Designing a minibinder for a HicB-like antitoxin

The target comes from a HicB-like antitoxin domain-containing protein of Candidatus Berkelbacteria: MRNSYKKGNITVFVYPENSKFIGVCLELDIVEEGNNLEQVKNILSDAVKTHVEIVIKNKLSKNLLNRPAPKEYWDRFFSYLATIKQMKKNVMQQEVQPTLVSTIPFGSLTPC

The starting design is a 64-residue minibinder: MKIKIKYSVYESLIRGIKEQSEEEDEALREAYESLEKLAELVKNDPELYDATKKIAKKVGKRLN

The two are predicted to dock like this:
């Protein structure tokens, strides 16, 4: 589904890398990093909200709502989903590093 | 200075607009219009304003 001024969704994916956390918005090509998951979640959510608000409020190009992040982030995201799916099938518990995936509809970002 | 755009947000916007400005016709026109709007949003930051207007001038020449 392509995002528009009225309707859309974005995906926030936060994962650990080395000694820090990386957050990416897969549909807007916004990347943030920080010291812990909650910090990155907050920073990334603010950046996504601001980006969407600016584009919608000022009628900037709709293409700015549809800028997929580099392939490496999509590959990592799908690899994570595959890992979670395999863990459920095997019933055996594996420790997964702190990771967050959230899908946010535009209505919750720009209430008016 | 009432509104300040975080640099990472400016970067995401300008990067997207620049990529679109490589296209033709309506896409190019939309990119130009977006550049002028972005320049207005950052007009109180001389460095960002000048950089944005410079790009807008180049894109605007292609429209004519």

The site includes a helical face of the target bearing Ala47, Thr50, His51 and Ile54, covered by binder Ile5, Val9 and Leu13. The target stretch from Asn58 to Leu64 meets the binder's first and second helices, while target Asp29, Glu32 and Arg67 offer charged partners.

Each variant is compared with the parent sequence, meaning the best design so far. Every structure, and every gain, loss or lack of effect, is computed rather than measured.

What happens when binder Ser8 goes to Gln, Val9 to Ile and Ser34 to Arg? These mutations are expected to reduce affinity sharply, and no reliable complex emerges. In the parent, Ser8 hydrogen-bonds to target Glu32, Val9 rests on the helical face, and Ser34 lies against target Leu60. Each replacement is larger, so crowding is plausible, but the blame cannot be assigned.

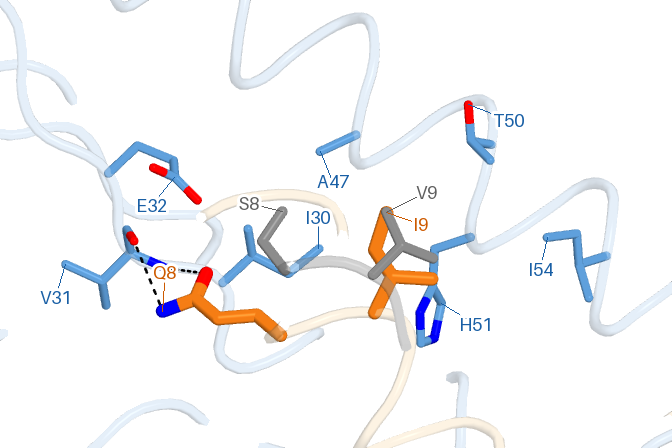
Val9 to Ile and Ser8 to Gln near target Glu32, Ala47, Thr50 and His51, with old side chains gray, new ones orange and target residues blue. The close-ups each come from a single predicted structure, whose polar contacts are dashed; the description keeps to bonds found in a majority of the models.

How does Lys6 to Leu, in the loop before the first helix, fare? It is expected to hurt badly. Lys6 forms a salt bridge with target Glu32 that uncharged leucine cannot keep, which may be why the binder's placement becomes uncertain.

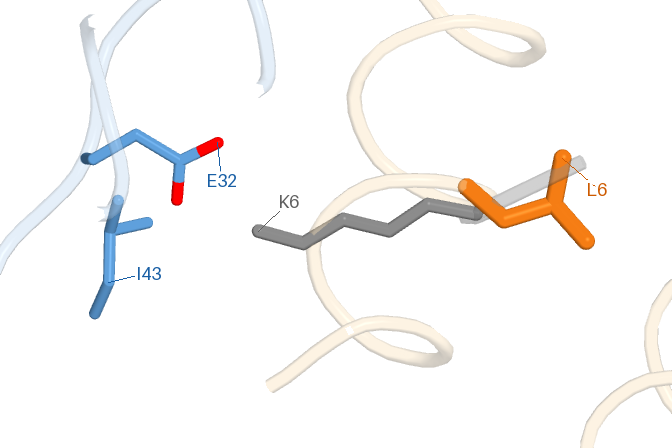
Lys6 to Leu beside target Glu32 and Ile43.

What does Ile17 to Trp do in the first helix? A large drop in affinity is expected. Ile17 makes a hydrophobic contact with target Leu64, and the much bigger indole ring probably does not fit there, although the variant gives no dependable structure to check.

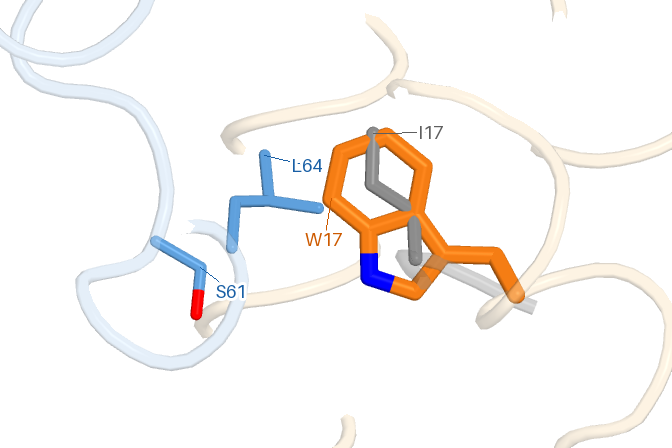
Ile17 to Trp near target Ser61 and Leu64.

What about Glu30 to Asp in the second helix? This is expected to hurt greatly. Glu30 only grazes target Ser61, and aspartate keeps the charge on a side chain one carbon shorter. The contacts do not explain why the modelled complex becomes unreliable.

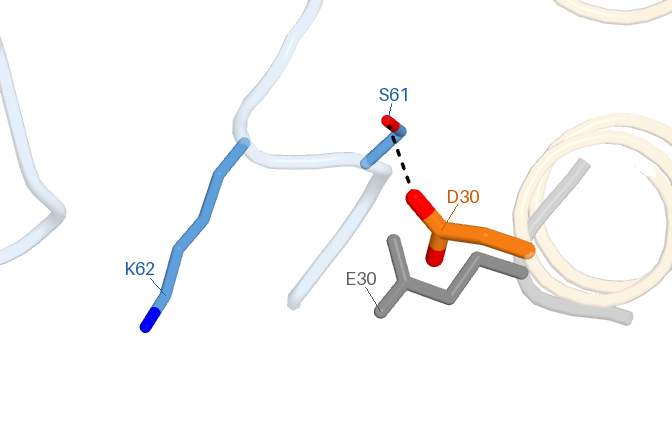
Glu30 to Asp with target Ser61 and Lys62.

How do Ile5 to Ala, Ser12 to Gln and Leu13 to Ala act together? They are expected to reduce affinity severely, leaving the binding position unresolved. Ile5 and Leu13 both cover target Ile54, and Ser12 hydrogen-bonds to target His51. The alanines likely strip away hydrophobic packing, though the longer glutamine could also contribute.

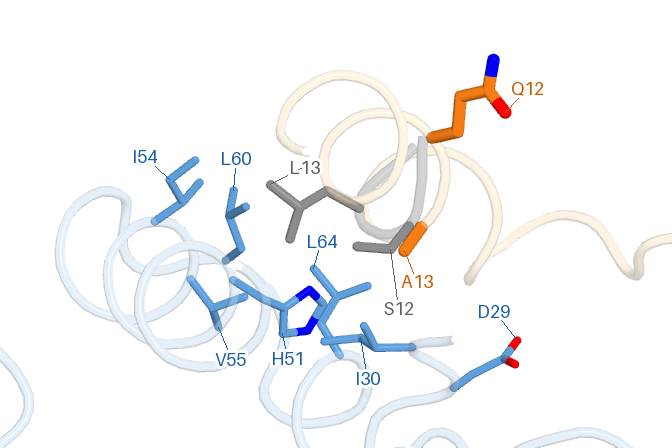
Leu13 to Ala and Ser12 to Gln near target Ile30, His51 and Ile54.

What is the effect of Ser34 to Tyr alone? Expected affinity falls steeply. From the second helix, Ser34 sits against target Leu60 and hydrogen-bonds to the backbone of target Ser61. Tyrosine carries its hydroxyl at the far end of a large ring, so it probably cannot reproduce that close approach.

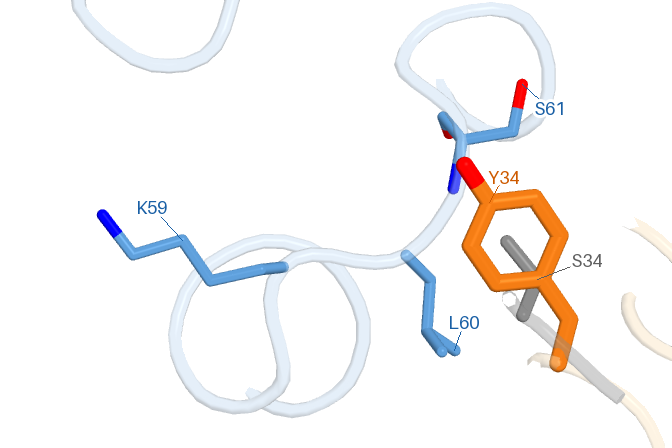
Ser34 to Tyr beside target Lys59, Leu60 and Ser61.

What follows from Val9 to Thr in the first helix? Affinity is expected to stay about the same. Valine touches target Ala47, Thr50 and His51, whereas the similarly shaped but more polar threonine keeps only Thr50. Other contacts also lapse, including binder Leu13 with target Ile54, but new ones may compensate, such as a salt bridge from binder Lys6 to target Asp46. The starting design remains the parent sequence.

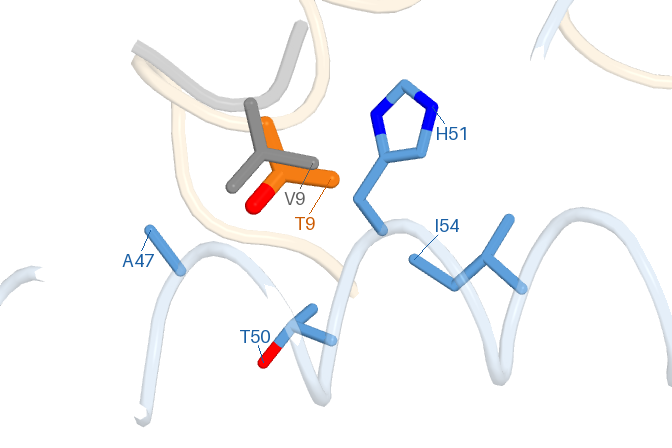
Val9 to Thr facing target Ala47, Thr50, His51 and Ile54.

How does Ser12 to Thr, in the same helix, fare? It is expected to enhance affinity, and it enters the parent sequence. The residue trades a hydrogen bond with target His51 for packing against target Ile30, whose nonpolar side chain may suit threonine's extra methyl group. Elsewhere, binder Glu30 gains a hydrogen bond to target Ser61, while binder Ser8 loses its bond to Glu32 and binder Val9 loses touch with Ala47 and His51.

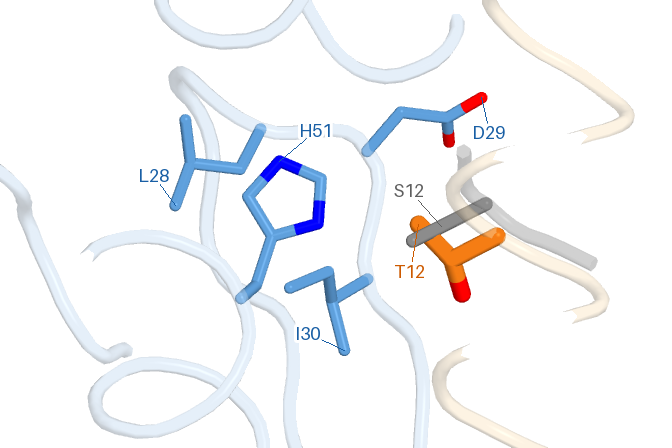
Ser12 to Thr among target Leu28, Asp29, Ile30 and His51.

What if Thr12 to Ser is combined with Arg15 to Asn and Leu41 to Val? The set is expected to hurt, so the parent keeps Thr12. Ser12 bonds to the backbone of target Leu28 instead of resting on Ile30. Asn15 gives up arginine's salt bridge and backbone hydrogen bond with target Asp29 and merely brushes Arg67. Val41 keeps target Asn58 and adds Ile54. The losses at positions 12 and 15 plausibly outweigh this and the restored contacts of binder Ser8 and Val9.

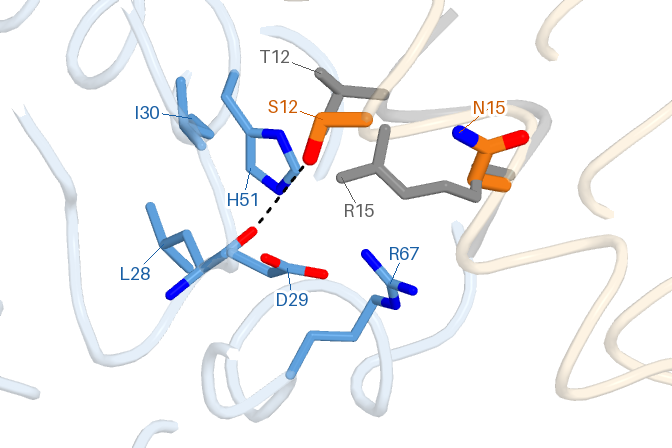
Thr12 to Ser and Arg15 to Asn near target Leu28, Asp29, Ile30 and Arg67.

What comes of Ile5 to Val, Leu13 to Arg and Ile17 to Val? Affinity is expected to be much lower, with no trustworthy bound arrangement. Arginine brings a charge where Leu13 lies against target His51 and Ile54, and the valines shorten the side chains that reach target Ile54 and Leu64. Any of these could disturb the packing.

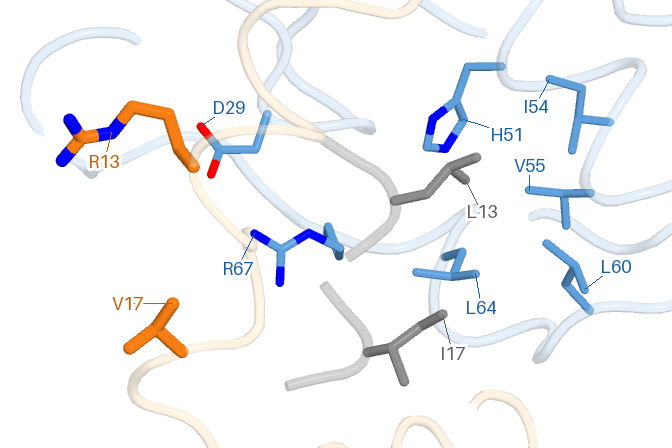
Leu13 to Arg and Ile17 to Val, laid onto the parent's pose, near target His51, Ile54 and Leu64.

What does Glu19 to Ser do in the first helix? It is expected to reduce affinity greatly. Glu19 forms a salt bridge with target Arg67. Serine has neither the charge nor the reach, a likely reason the binder no longer docks convincingly.

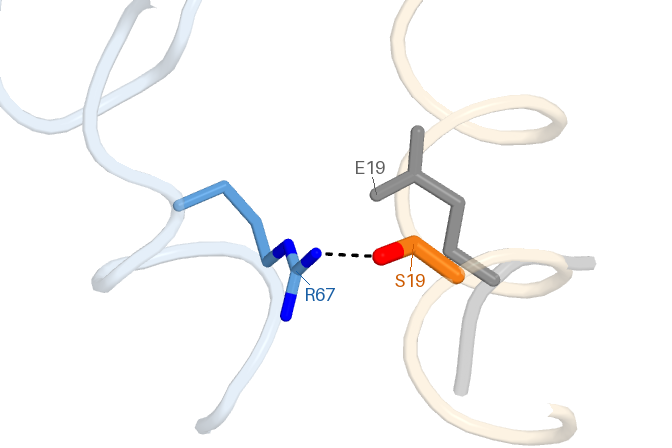
Glu19 to Ser opposite target Arg67.

How does the binder respond to Gln20 to Glu, Ser34 to Ala and Lys53 to Gln? This variant is expected to hurt severely, and its structure with the target is uncertain. Gln20 hydrogen-bonds to target Ser61 and touches Asn63, and glutamate puts a charge there. Alanine removes the hydroxyl of Ser34. Lys53, in the third helix, has no lasting target contact, but none of the mutations can be singled out.

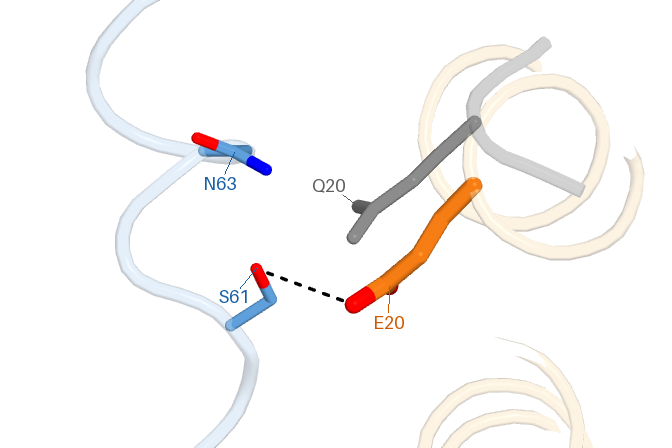
Gln20 to Glu beside target Ser61 and Asn63.

What about Ser8 to Thr, Arg15 to Val and Leu41 to Glu? A large loss of affinity is expected, and no clear binding mode appears. Ser8 hardly meets target Glu32 in this parent. The likelier causes are that valine cannot pair with target Asp29 as Arg15 does, and that glutamate adds charge where Leu41 leans on target Asn58.

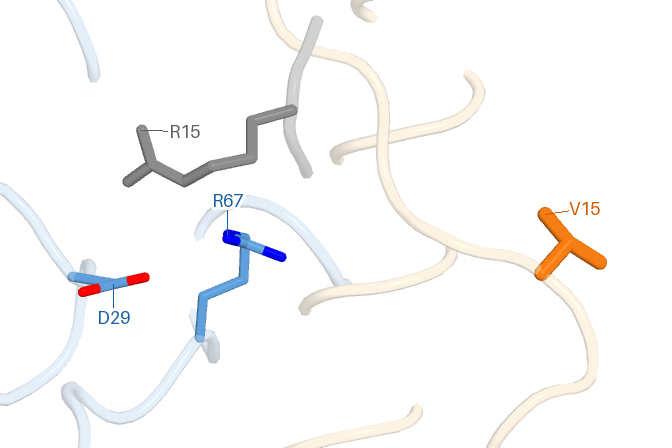
Arg15 to Val, superimposed on the parent's pose, with target Asp29 and Arg67.

What results from Ile5 to Val, Glu19 to Asp and Ser34 to Tyr? Together they are expected to hurt badly, again without a dependable complex. The side chains reaching target Ile54 and Arg67 both shorten. Tyrosine at position 34 is already disfavored by itself in the starting design, so it may be enough to explain the result.

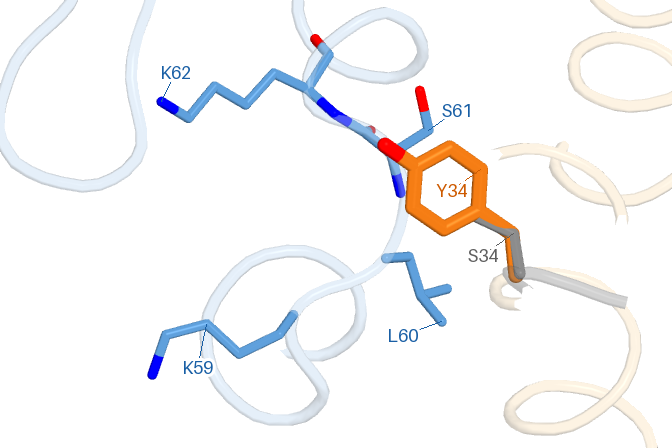
Ser34 to Tyr, laid onto the parent's pose, near target Lys59, Leu60, Ser61 and Lys62.

How does Ser34 to Gly fare? It is expected to reduce affinity sharply. Glycine has no side chain to meet target Leu60 or bond to the Ser61 backbone, and it can destabilize a helix. Since both larger and smaller replacements do poorly, serine's compact shape and hydroxyl seem to matter together.

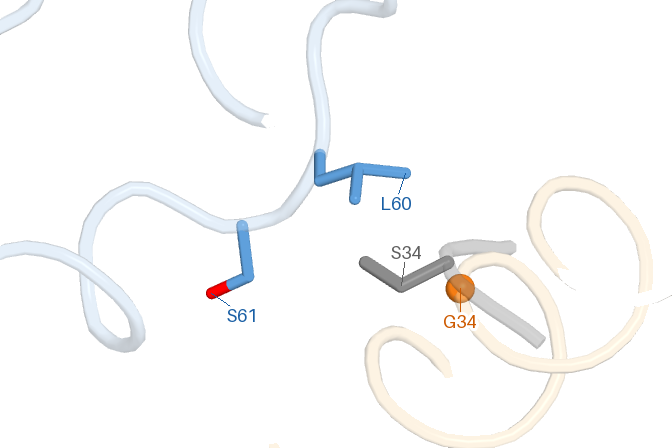
Ser34 to Gly next to target Leu60 and Ser61.

What does Leu41 to Val, in the second helix, do by itself? It is expected to help, and it joins Thr12 in the parent sequence. Valine keeps leucine's contact with target Asn58, while binder Val9 regains target Ala47 and His51. The smaller side chain may let the binder settle better on the helical face. Its benefit is apparently masked in the earlier variant with Ser12 and Asn15.

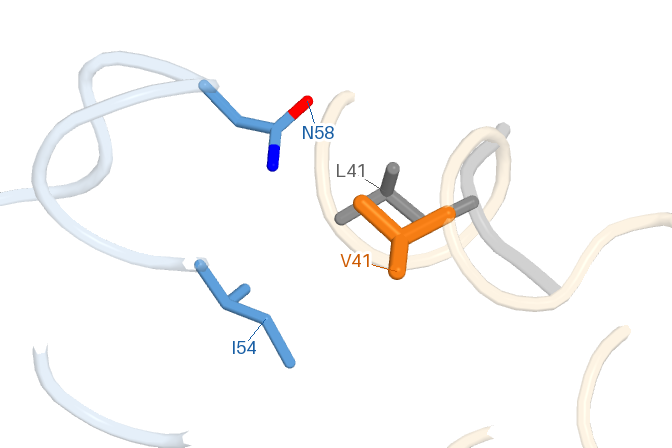
Leu41 to Val near target Ile54 and Asn58.

What happens with Ser8 to Asp, Leu13 to Val and Gln20 to Arg? Expected affinity drops far below the parent's, and the binder cannot be placed reliably. Aspartate may repel target Glu32, valine may fall short of target His51 and Ile54, and arginine adds bulk and charge near target Ser61 and Asn63. These effects cannot be separated.

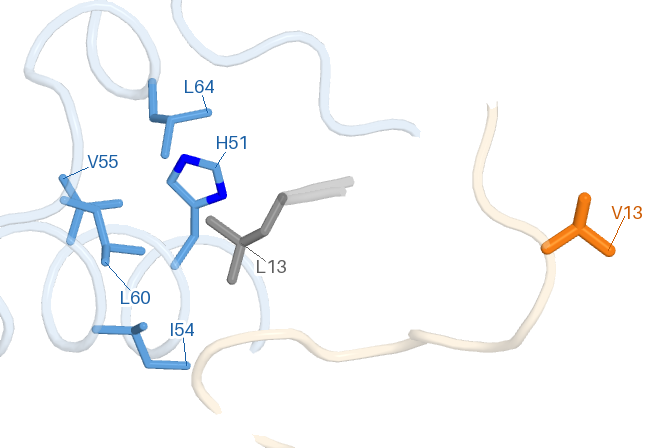
Leu13 to Val, overlaid on the parent's pose, with target His51, Ile54, Val55 and Leu60.

What happens with Glu11 to Arg, Gln20 to Leu and Glu24 to Ser? They are expected to enhance affinity, and all are carried forward. Leu20 gives up the hydrogen bond to target Ser61 but still rests against Asn63. Positions 11 and 24 make no steady target contact before or after. Binder Glu23 gains a salt bridge with target Arg67, binder Glu30 bonds to target Asn63, and binder Arg15 no longer lies close to the like charge of Arg67, although binder Glu19 now nears target Asp29. Better charge pairing around Arg67 may contribute, but the credit belongs to the set.

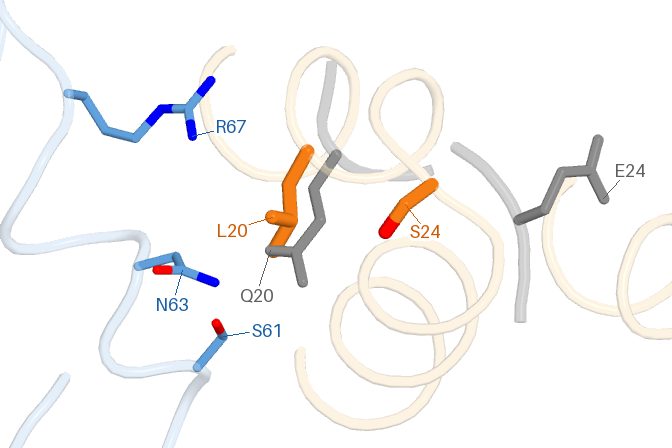
Gln20 to Leu and Glu24 to Ser near target Ser61, Asn63 and Arg67.

The best design overall carries Glu11 to Arg, Ser12 to Thr, Gln20 to Leu, Glu24 to Ser and Leu41 to Val. Its interface is confidently modelled, and it is predicted to bind far better than the starting design: MKIKIKYSVYRTLIRGIKELSEESDEALREAYESLEKLAEVVKNDPELYDATKKIAKKVGKRLN

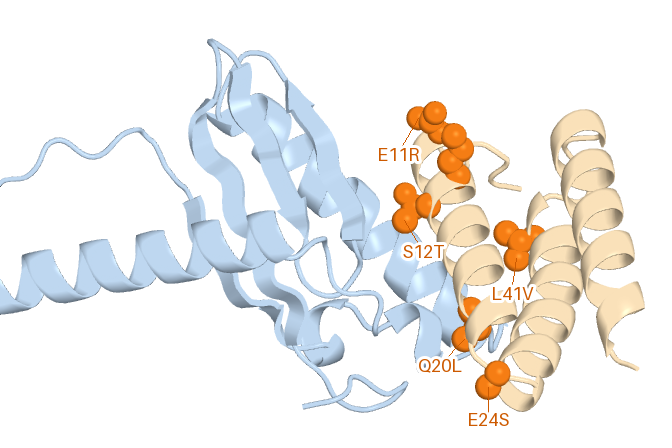
The whole final complex, with the target pale blue, the binder pale orange and side chains that differ from the start as orange spheres.

For this target, the predictions favor closely fitted aliphatic side chains: binder Ile5, Val9 and Leu13 on the helical face, Ile17 against target Leu64, and valine over leucine at position 41 beside target Asn58. Threonine is tolerated at position 9 and preferred to serine at 12, though its contact with target Ile30 is not evident in the final complex. Leu20 is favored in company with Arg11 and Ser24.

Around that packing, the predictions favor complementary charges and hydrogen bonds. Binder Lys6 pairs with an acidic target residue, Glu32 at first and Asp46 in the final design. Binder Arg15 pairs with target Asp29, and binder Glu19 and Glu23 with target Arg67. Along the target stretch from Lys59 to Asn63, the binder does best with a full-length glutamate at 30 and a small serine at 34, alongside Lys37, which is never varied.

The predictions argue against removing the charge at positions 6 or 19, placing a large ring at 17 or 34, shortening Glu30, or reducing Ser34 to glycine. Replacing Arg15, trimming Ile5, and shrinking or charging Leu13 also look unfavorable, though that evidence comes only from combined mutations.